A phenylalanine on a helix of the nucleotide exchange factor GrpE from Streptomyces is the landmark of this site, with side chains from successive turns of a binder helix gathered around its ring. GrpE is the target here, and the binder is a 63-residue, two-helix minibinder.

Target sequence: MTQPADPLRIDEQERLLAARPEPPQGVVWRLLRERAQAADAAVAETHRQAGEHKNAFEHFARDVANALHGLHGVTAATAADALPSLTAKLAKALEGSGARFLDPAGEPYEEVEMWADVVGSEQRAGLERAVVAETLQPGLLMADGKLAQRARVYLAVPPAVPERQDGQSERTGQAEQAEQAEQKEQEREGEQE

Starting binder: MSKEEIKKKAAINILESIKSGLEVFLKEYKKKNPKSSEESEAIAELVEILIEAIEKKIKKLES

The two are predicted to dock like this:
């Protein structure tokens, strides 16, 4: 017959119970508690030297718990409003580990081509160079600088324009000079006020 | 295709993209910490929980 009053047997039973799988939020709470308990025991000796490690883990665990709470609130009806916030919470949680999600949307493609794969493109008027129209998959940069995942993007590119550089370039240059002169006259008049 | 179906598909695609990023992070994190401290095991477990929660949310949205 096992002796239930044995303090060591009670501690073992608590450990066996704590090892069982739990719901995601319950697992986060268990890990925080186990971390704090381990920190109290090991940190009673080494905490005076490395207290920032305990604090960094607790920040990460809180960021994860906040992300799980945000994820719970996502529905088909709320997704457009909720997913940017969820993404920000997850990005914040990963920042605690030194990793970063990379979203190149809106950037000129040449500034991001080293870490972005092009999936497709569309022509868009008014562009002088290709830009990222949409991020289909974010990049992931690890703390050591390793690019663990490339972004996947859809580009907006300038329309194909046949070359008309000889006569048009000369007229454009003269027009720019005229516009600059007009702009200087307007500025001088405005300063006179 | 209805506006609601388009929004649901977009939400699922974003969640799948986030999940993929977390899976890559987890793989690389475990490579860097093969004999894990108690802290690194807990970090990996928290990321696994996030991945599973995202999978469940995707399946809910698909239903």
């Amino acid at each position: 017959m096992t002796q239930p009053a044995d303090p060591l047997r009670i501690d073992e039973q608590e450990r066996l119970l704590a090892a069982r799988p739990e719901p995601p939020q319950g697992v986060v709470w268990r890990l925080l508690r186990e971390r704090a308990q381990a920190a109290d025991a090991a940190v009673a000796e080494t905490h005076r030297q490395a207290g920032e490690h305990k604090n960094a883990f607790e920040h990460f665990a809180r960021d994860v718990a906040n992300a799980l709470h945000g994820l719970h609130g996502v529905t088909a009806a709320t997704a457009a409003d909720a997913l940017p916030s969820l993404t920000a919470k997850l990005a914040k949680a990963l920042e605690g580990s030194g990793a970063r999600f990379l979203d190149p949307a809106g950037e000129p493609y040449e500034e991001v081509e080293m870490w972005a794969d092009v999936v497709g493109s569309e022509q868009r008027a008014g562009l002088e160079r290709a830009v990222v129209a949409e991020t289909l998959q974010p990049g992931l940069l690890m703390a050591d600088g390793k690019l663990a995942q490339r972004a996947r993007v859809y580009l907006a590119v300038p329309p194909a324009v046949p070359e008309r550089q000889d006569g048009q370039s000369e007229r454009t240059g003269q027009a720019e000079q005229a516009e600059q002169a007009e702009q200087k006259e307007q500025e001088r008049e405005g300063e006179q006020e | 295709m209805s506006k609601e179906e388009i929004k649901k598909k977009a939400a699922i695609n974003i969640l799948e993209s986030i999940k993929s990023g977390l899976e890559v992070f987890l793989k690389e994190y475990k490579k860097k910490n093969p004999k894990s401290s108690e802290e690194s095991e807990a970090i990996a477990e928290l990321v696994e929980i996030l991945i599973e929660a995202i999978e469940k949310k995707i399946k809910k949205l698909e239903s």

All structures and binding effects described here are computed, and none has been measured.

That landmark is target Phe57. From there, binder helix 2 follows a hydrophobic stripe through target Phe60, Val64, Leu68 and Leu71. Helix 1 covers target Leu83 and Leu94 and reaches the region of Leu140, Met142 and Gln149. Each variant is built on the best design so far and compared with it, and mutations always refer to the binder.

## Variant 1: Ala11Tyr

After Ala11Tyr, the predicted affinity for the target is far lower. Binder Ala11, on helix 1, only grazes target Ala79 and Leu83, and with tyrosine there the binder cannot be placed reliably. The likely reading is that the gap is too small for a ring. Alanine stays.

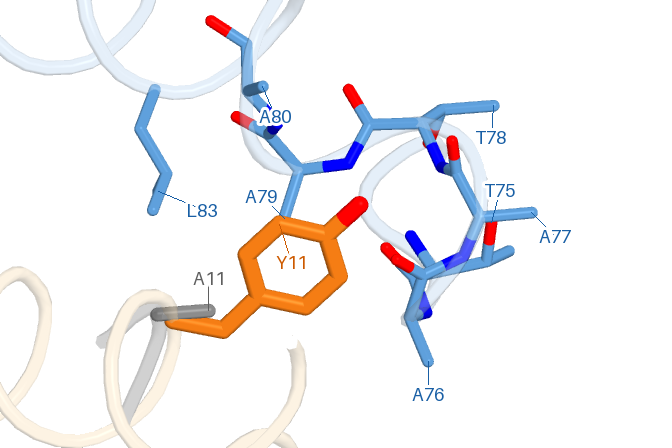
Ala11Tyr laid onto the earlier pose, with the old side chain gray, the new one orange and target residues, including Ala76, Ala79 and Leu83, blue. Dashes in these pictures mark polar contacts in a single prediction; the text follows the consensus of the predictions, so the two can differ.

## Variant 2: Phe25Ser

Swap in Phe25Ser and the design ends up a much weaker binder in the prediction. On helix 1, Phe25 nestles among target Leu94, Ser97, Ala99 and Met142. The serine version has no dependable binding mode, probably because a small polar group leaves this largely greasy hollow unfilled. Phenylalanine is kept.

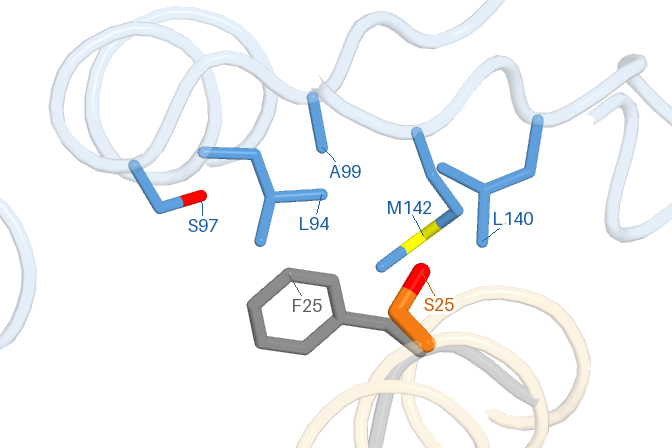
Phe25Ser laid onto the earlier pose, with target Leu94, Ser97, Ala99, Leu140 and Met142.

## Variant 3: Lys32Arg

Lys32Arg leaves predicted affinity about as it is. Either residue at this helix 1 position forms a salt bridge with target Asp144. Arginine also rests against target Met142 and Lys146, but puts its positive charge near that lysine. Meanwhile, binder Ser20 loses its hydrogen bond to target Gln149, and binder Glu28 its packing against Lys146. Gains and losses may cancel, and the mutation is not kept.

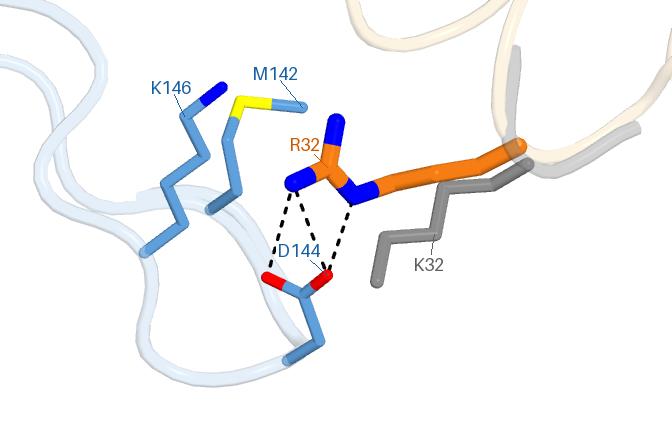
Lys32Arg beside target Met142, Asp144 and Lys146.

## Variant 4: Leu46Met

After Leu46Met, the computed affinity is about the same. From helix 2, both side chains lie against target Phe57, Phe60, Ala61 and Val64. One hydrophobic residue of this size seems to serve as well as the other, and leucine stays.

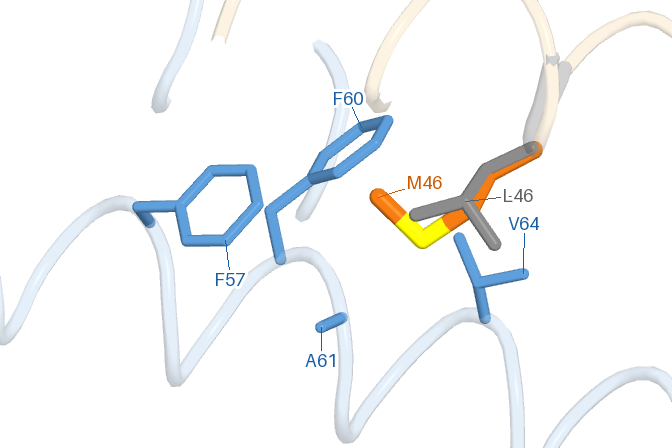
Leu46Met with target Phe57, Phe60, Ala61 and Val64, the old binder laid onto the new pose.

## Variant 5: Ala11Tyr + Ile14Trp + Leu46Met

Swap in Ala11Tyr + Ile14Trp + Leu46Met and the modelled binding ends up far weaker, with no trustworthy pose. Binder Ala11 and Ile14 both face target Leu83, so two large rings there may crowd the interface. Met46 is neutral alone, while Tyr11 alone does enough damage to explain this result, so Trp14 cannot be judged. All three are dropped.

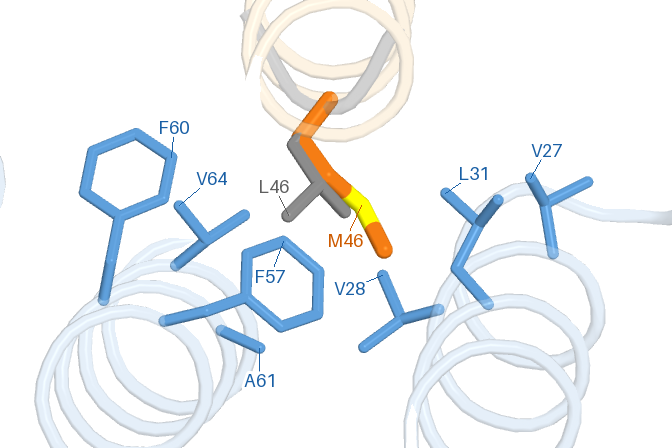
The Leu46Met part of this variant laid onto the earlier pose, with target residues including Phe57, Phe60, Ala61 and Val64.

## Variant 6: Lys59Glu

Lys59Glu has essentially no effect on predicted affinity. Neither residue at this helix 2 position keeps any contact with the target, which probably explains why reversing the charge is tolerated. The hydrogen bond from binder Ser20 to target Gln149 disappears again, at no evident cost. The starting sequence is still the best design so far.

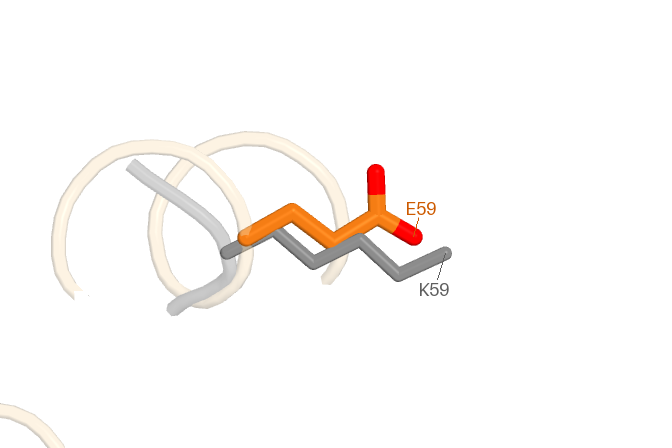
Lys59Glu, with no target residue near enough to be drawn.

## Variant 7: Gly21Thr

After Gly21Thr, the predicted affinity is far higher. Glycine, on helix 1, only brushes target Phe101, Leu140 and Gln149. Threonine sits against all of these plus Pro138, and hydrogen bonds to Gln149. Binder Val24 now reaches Gln149 too, while binder Ser20 gives up its bond to it.

Threonine appears to fill a vacancy with matching chemistry, offering a methyl group to the nonpolar walls and a hydroxyl to the amide. Replacing a flexible glycine may also steady the helix. This becomes the best design so far.

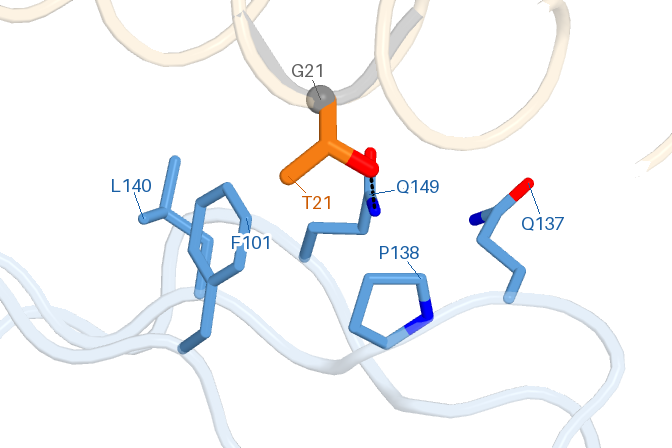
Gly21Thr with target Phe101, Gln137, Pro138, Leu140 and Gln149, the old binder laid onto the new pose.

## Variant 8: Ala42Lys

Swap in Ala42Lys and the binder is expected to bind much like the best design so far. This helix 2 position touches only target Phe57, before and after. The longer chain finds no new partner and is not kept.

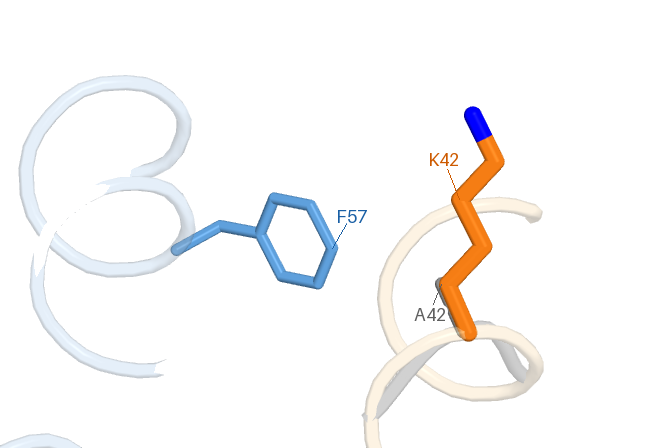
Ala42Lys next to target Phe57.

## Variant 9: Val24Leu

Val24Leu sharply weakens predicted affinity. On helix 1, valine fits against target Leu140, Ala148 and Gln149, whereas the leucine variant yields no convincing complex. Both are hydrophobic, so shape is the likely problem: leucine reaches farther and may push the surfaces apart. Valine stays.

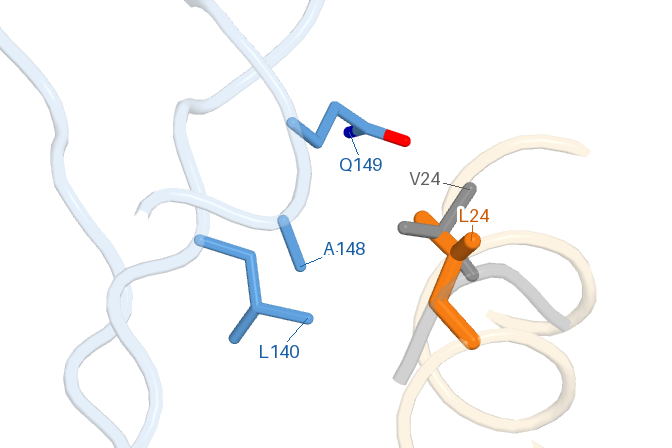
Val24Leu with target Leu140, Ala148 and Gln149.

## Variant 10: Thr21His + Glu28Trp + Ile43Phe

After Thr21His + Glu28Trp + Ile43Phe, the computed affinity is lower. Binder His21 keeps target Phe101 and Pro138, adds Gln137 and hydrogen bonds to the Pro138 backbone, but lets go of Leu140 and Gln149. Binder Trp28 lies against target Met142, Asp144 and Ala148, without glutamate's salt bridge to Lys146. Binder Phe43 meets target Phe57 and Phe60, as isoleucine does.

Elsewhere, binder Val47 gains target Phe60, while binder Ser17, Lys32 and Glu39 lose contacts with target Leu136, Asp144 and Phe57, respectively. The lost polar pairings are plausible causes, but no single mutation can be blamed. None is kept.

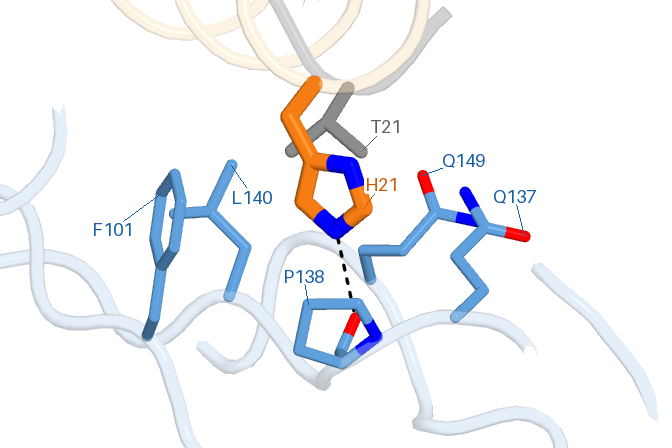
Thr21His with target Phe101, Gln137, Pro138, Leu140 and Gln149.

## Variant 11: Met1Glu + Thr21Ser + Leu22Lys

Swap in Met1Glu + Thr21Ser + Leu22Lys and you get a far weaker predicted binder, with no reliable placement. Binder Met1 has no lasting target contact to lose. Serine removes the methyl group at binder position 21, and lysine puts a charge where binder Leu22 meets target Leu94. Either could hurt, but this variant cannot separate the effects. The set is discarded.

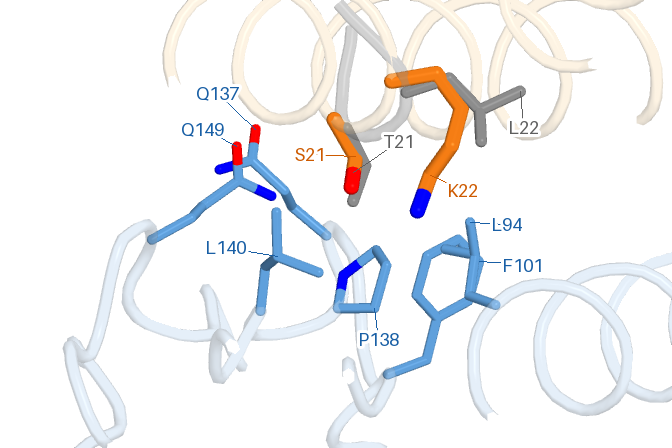
Thr21Ser and Leu22Lys laid onto the earlier pose, with target residues including Leu94, Phe101, Leu140 and Gln149.

## Variant 12: Glu39His

Glu39His leaves the modelled affinity roughly unchanged. Near the start of binder helix 2, Glu39 now leans on target His53 and Phe57, while histidine holds only Phe57. This small ring brings no new contact and is not carried forward.

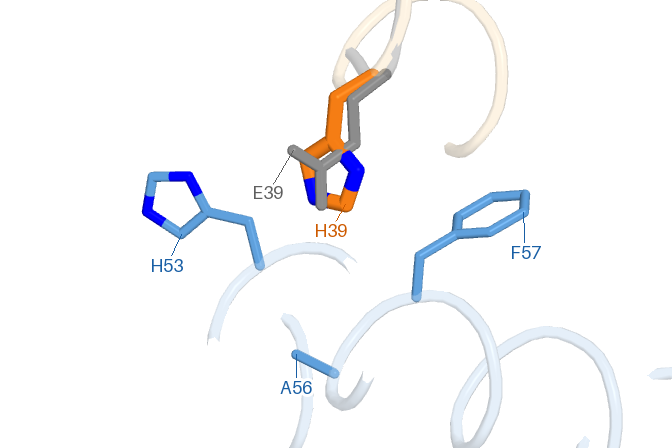
Glu39His with target His53, Ala56 and Phe57.

## Variant 13: Lys3Ile + Leu22Glu + Glu28Leu

After Lys3Ile + Leu22Glu + Glu28Leu, the predicted affinity is far lower and the pose is uncertain. Binder Lys3 makes no steady contact, but Leu22 lies against target Leu94, and leucine at binder position 28 cannot form the salt bridge to target Lys146. Both variants that charge position 22 fare badly, which suggests it should be nonpolar, though neither isolates it. These mutations are dropped.

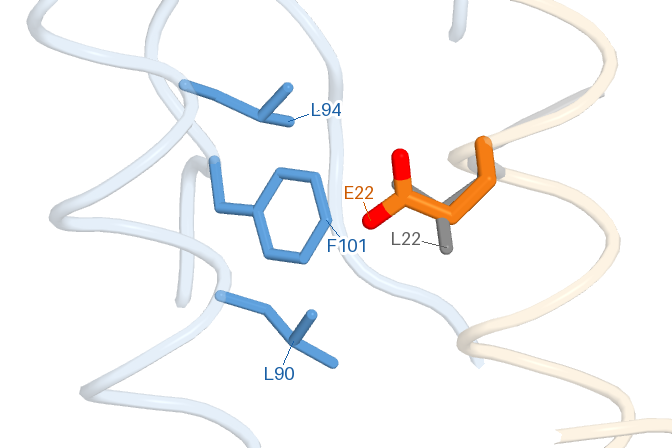
Leu22Glu laid onto the earlier pose, with target Leu90, Leu94 and Phe101.

## Variant 14: Glu39Tyr

Swap in Glu39Tyr and the design ends up a stronger binder in the prediction. Tyrosine retains target His53 and Phe57 and extends to Lys54, while binder Val47 gains contact with target Phe60. A large aromatic side chain probably covers this stretch of helix more fully than glutamate or histidine, neither of which reaches Lys54. Tyr39 joins Thr21 in the best design so far.

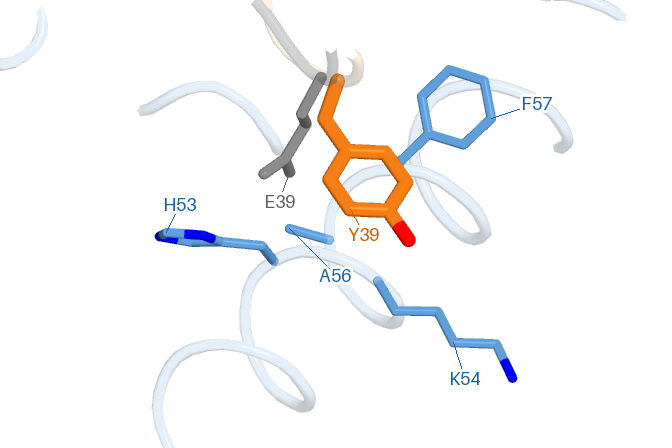
Glu39Tyr with target His53, Lys54, Ala56 and Phe57.

## Variant 15: Ser40Gln + Ile54Phe + Lys60Glu

Ser40Gln + Ile54Phe + Lys60Glu improves predicted affinity. All three lie on helix 2. Where binder Ile54 touches only target Leu71, phenylalanine also reaches Leu86 and Leu90. Binder Gln40 meets target His53, which serine does not, and binder position 60 stays off the interface.

Binder Ser37 gains a hydrogen bond to target His53, while binder Ile49 loses target Leu68 and binder Lys57 loses its bond to the target Leu71 backbone. Fuller packing among the leucines is an appealing explanation, but the His53 contacts may matter too. The credit goes to the set, and all three are carried forward.

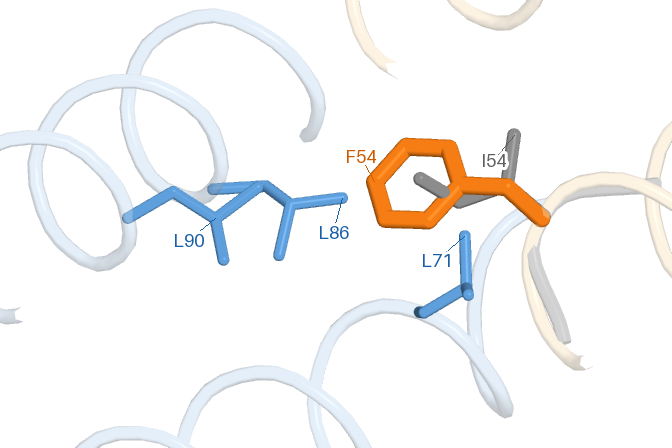
Ile54Phe with target Leu71, Leu86 and Leu90.

## Variant 16: Ala42Tyr

After Ala42Tyr, the expected affinity is about the same. Like alanine and lysine, tyrosine contacts only target Phe57. The position seems to lie on the rim, where extra bulk fits but adds little. Alanine stays.

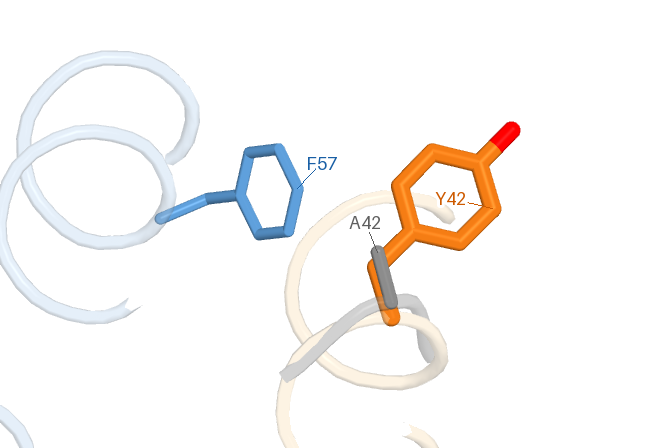
Ala42Tyr next to target Phe57.

## Variant 17: Tyr39Trp

Swap in Tyr39Trp and the computed binding ends up level with the best design so far. Tryptophan covers the same target residues, His53, Lys54 and Phe57, and binder Ser37 now also rests against His53. Tyrosine apparently spans the useful surface already, and it is retained.

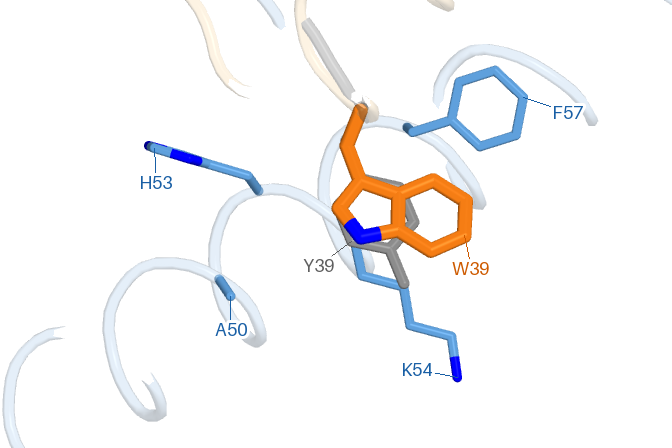
Tyr39Trp with target Ala50, His53, Lys54 and Phe57.

## Variant 18: Ile43Arg

Ile43Arg leaves predicted affinity about where it is. Isoleucine, on helix 2, touches target Phe57 and Phe60. Arginine gives up Phe57, lies along Phe60 and Ser97, and hydrogen bonds to target Ser97 and the Gly96 backbone. Binder Lys32 and Ile49 gain packing against target Asp144 and Leu68, respectively, while binder Ser37 loses its bond to target His53. It looks like an even trade, and isoleucine stays.

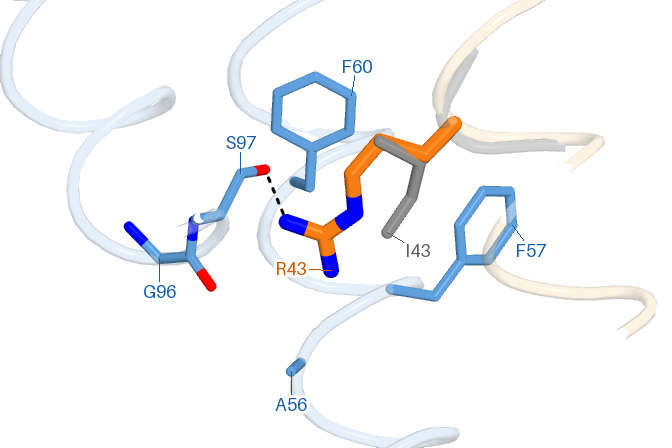
Ile43Arg with target Ala56, Phe57, Phe60, Gly96 and Ser97.

## The resulting design

The best design overall carries Gly21Thr + Glu39Tyr + Ser40Gln + Ile54Phe + Lys60Glu. It is predicted to bind far better than the start, with a confidently modelled interface.

Final binder: MSKEEIKKKAAINILESIKSTLEVFLKEYKKKNPKSSEYQEAIAELVEILIEAFEKKIKELES

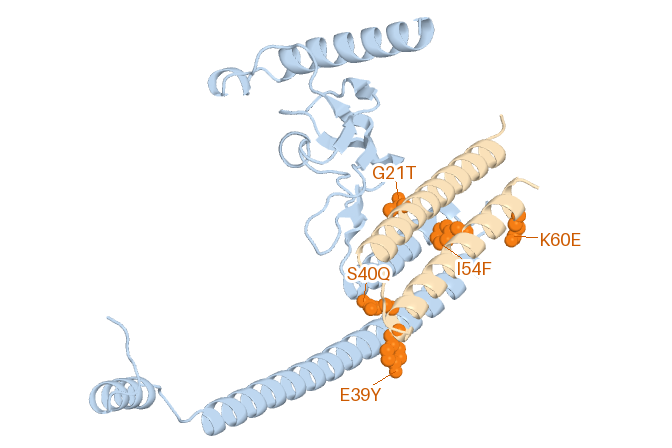
The whole final complex, with the target pale blue, the binder pale orange and side chains that differ from the start as orange spheres.

## What this target wants

On helix 1, the predictions favor a close fit. Threonine at binder position 21 gives the largest gain, sitting among target Phe101, Pro138 and Leu140 and bonding to Gln149. Binder position 24 favors compact valine, and position 25 a large hydrophobic residue such as phenylalanine. Binder Ile14 and Leu15 cover target Leu83, and binder Glu28 pairs with target Lys146, though none of these is tested alone.

On helix 2, they favor broad hydrophobic coverage: tyrosine or tryptophan at binder position 39 over target His53, Lys54 and Phe57, and leucine or methionine at binder position 46. Binder Phe54, against the target's leucines, is favored in combination with Gln40 and Glu60. Binder positions 32, 42, 43 and 59 accept the single substitutions tried, with no predicted gain even where new contacts appear.

The predictions argue against a bulky ring at binder position 11, a longer side chain at 24 and a small polar one at 25. Less firmly, since the evidence comes from combined mutations, they also discourage replacing Thr21, charging position 22 or giving up the Glu28 salt bridge.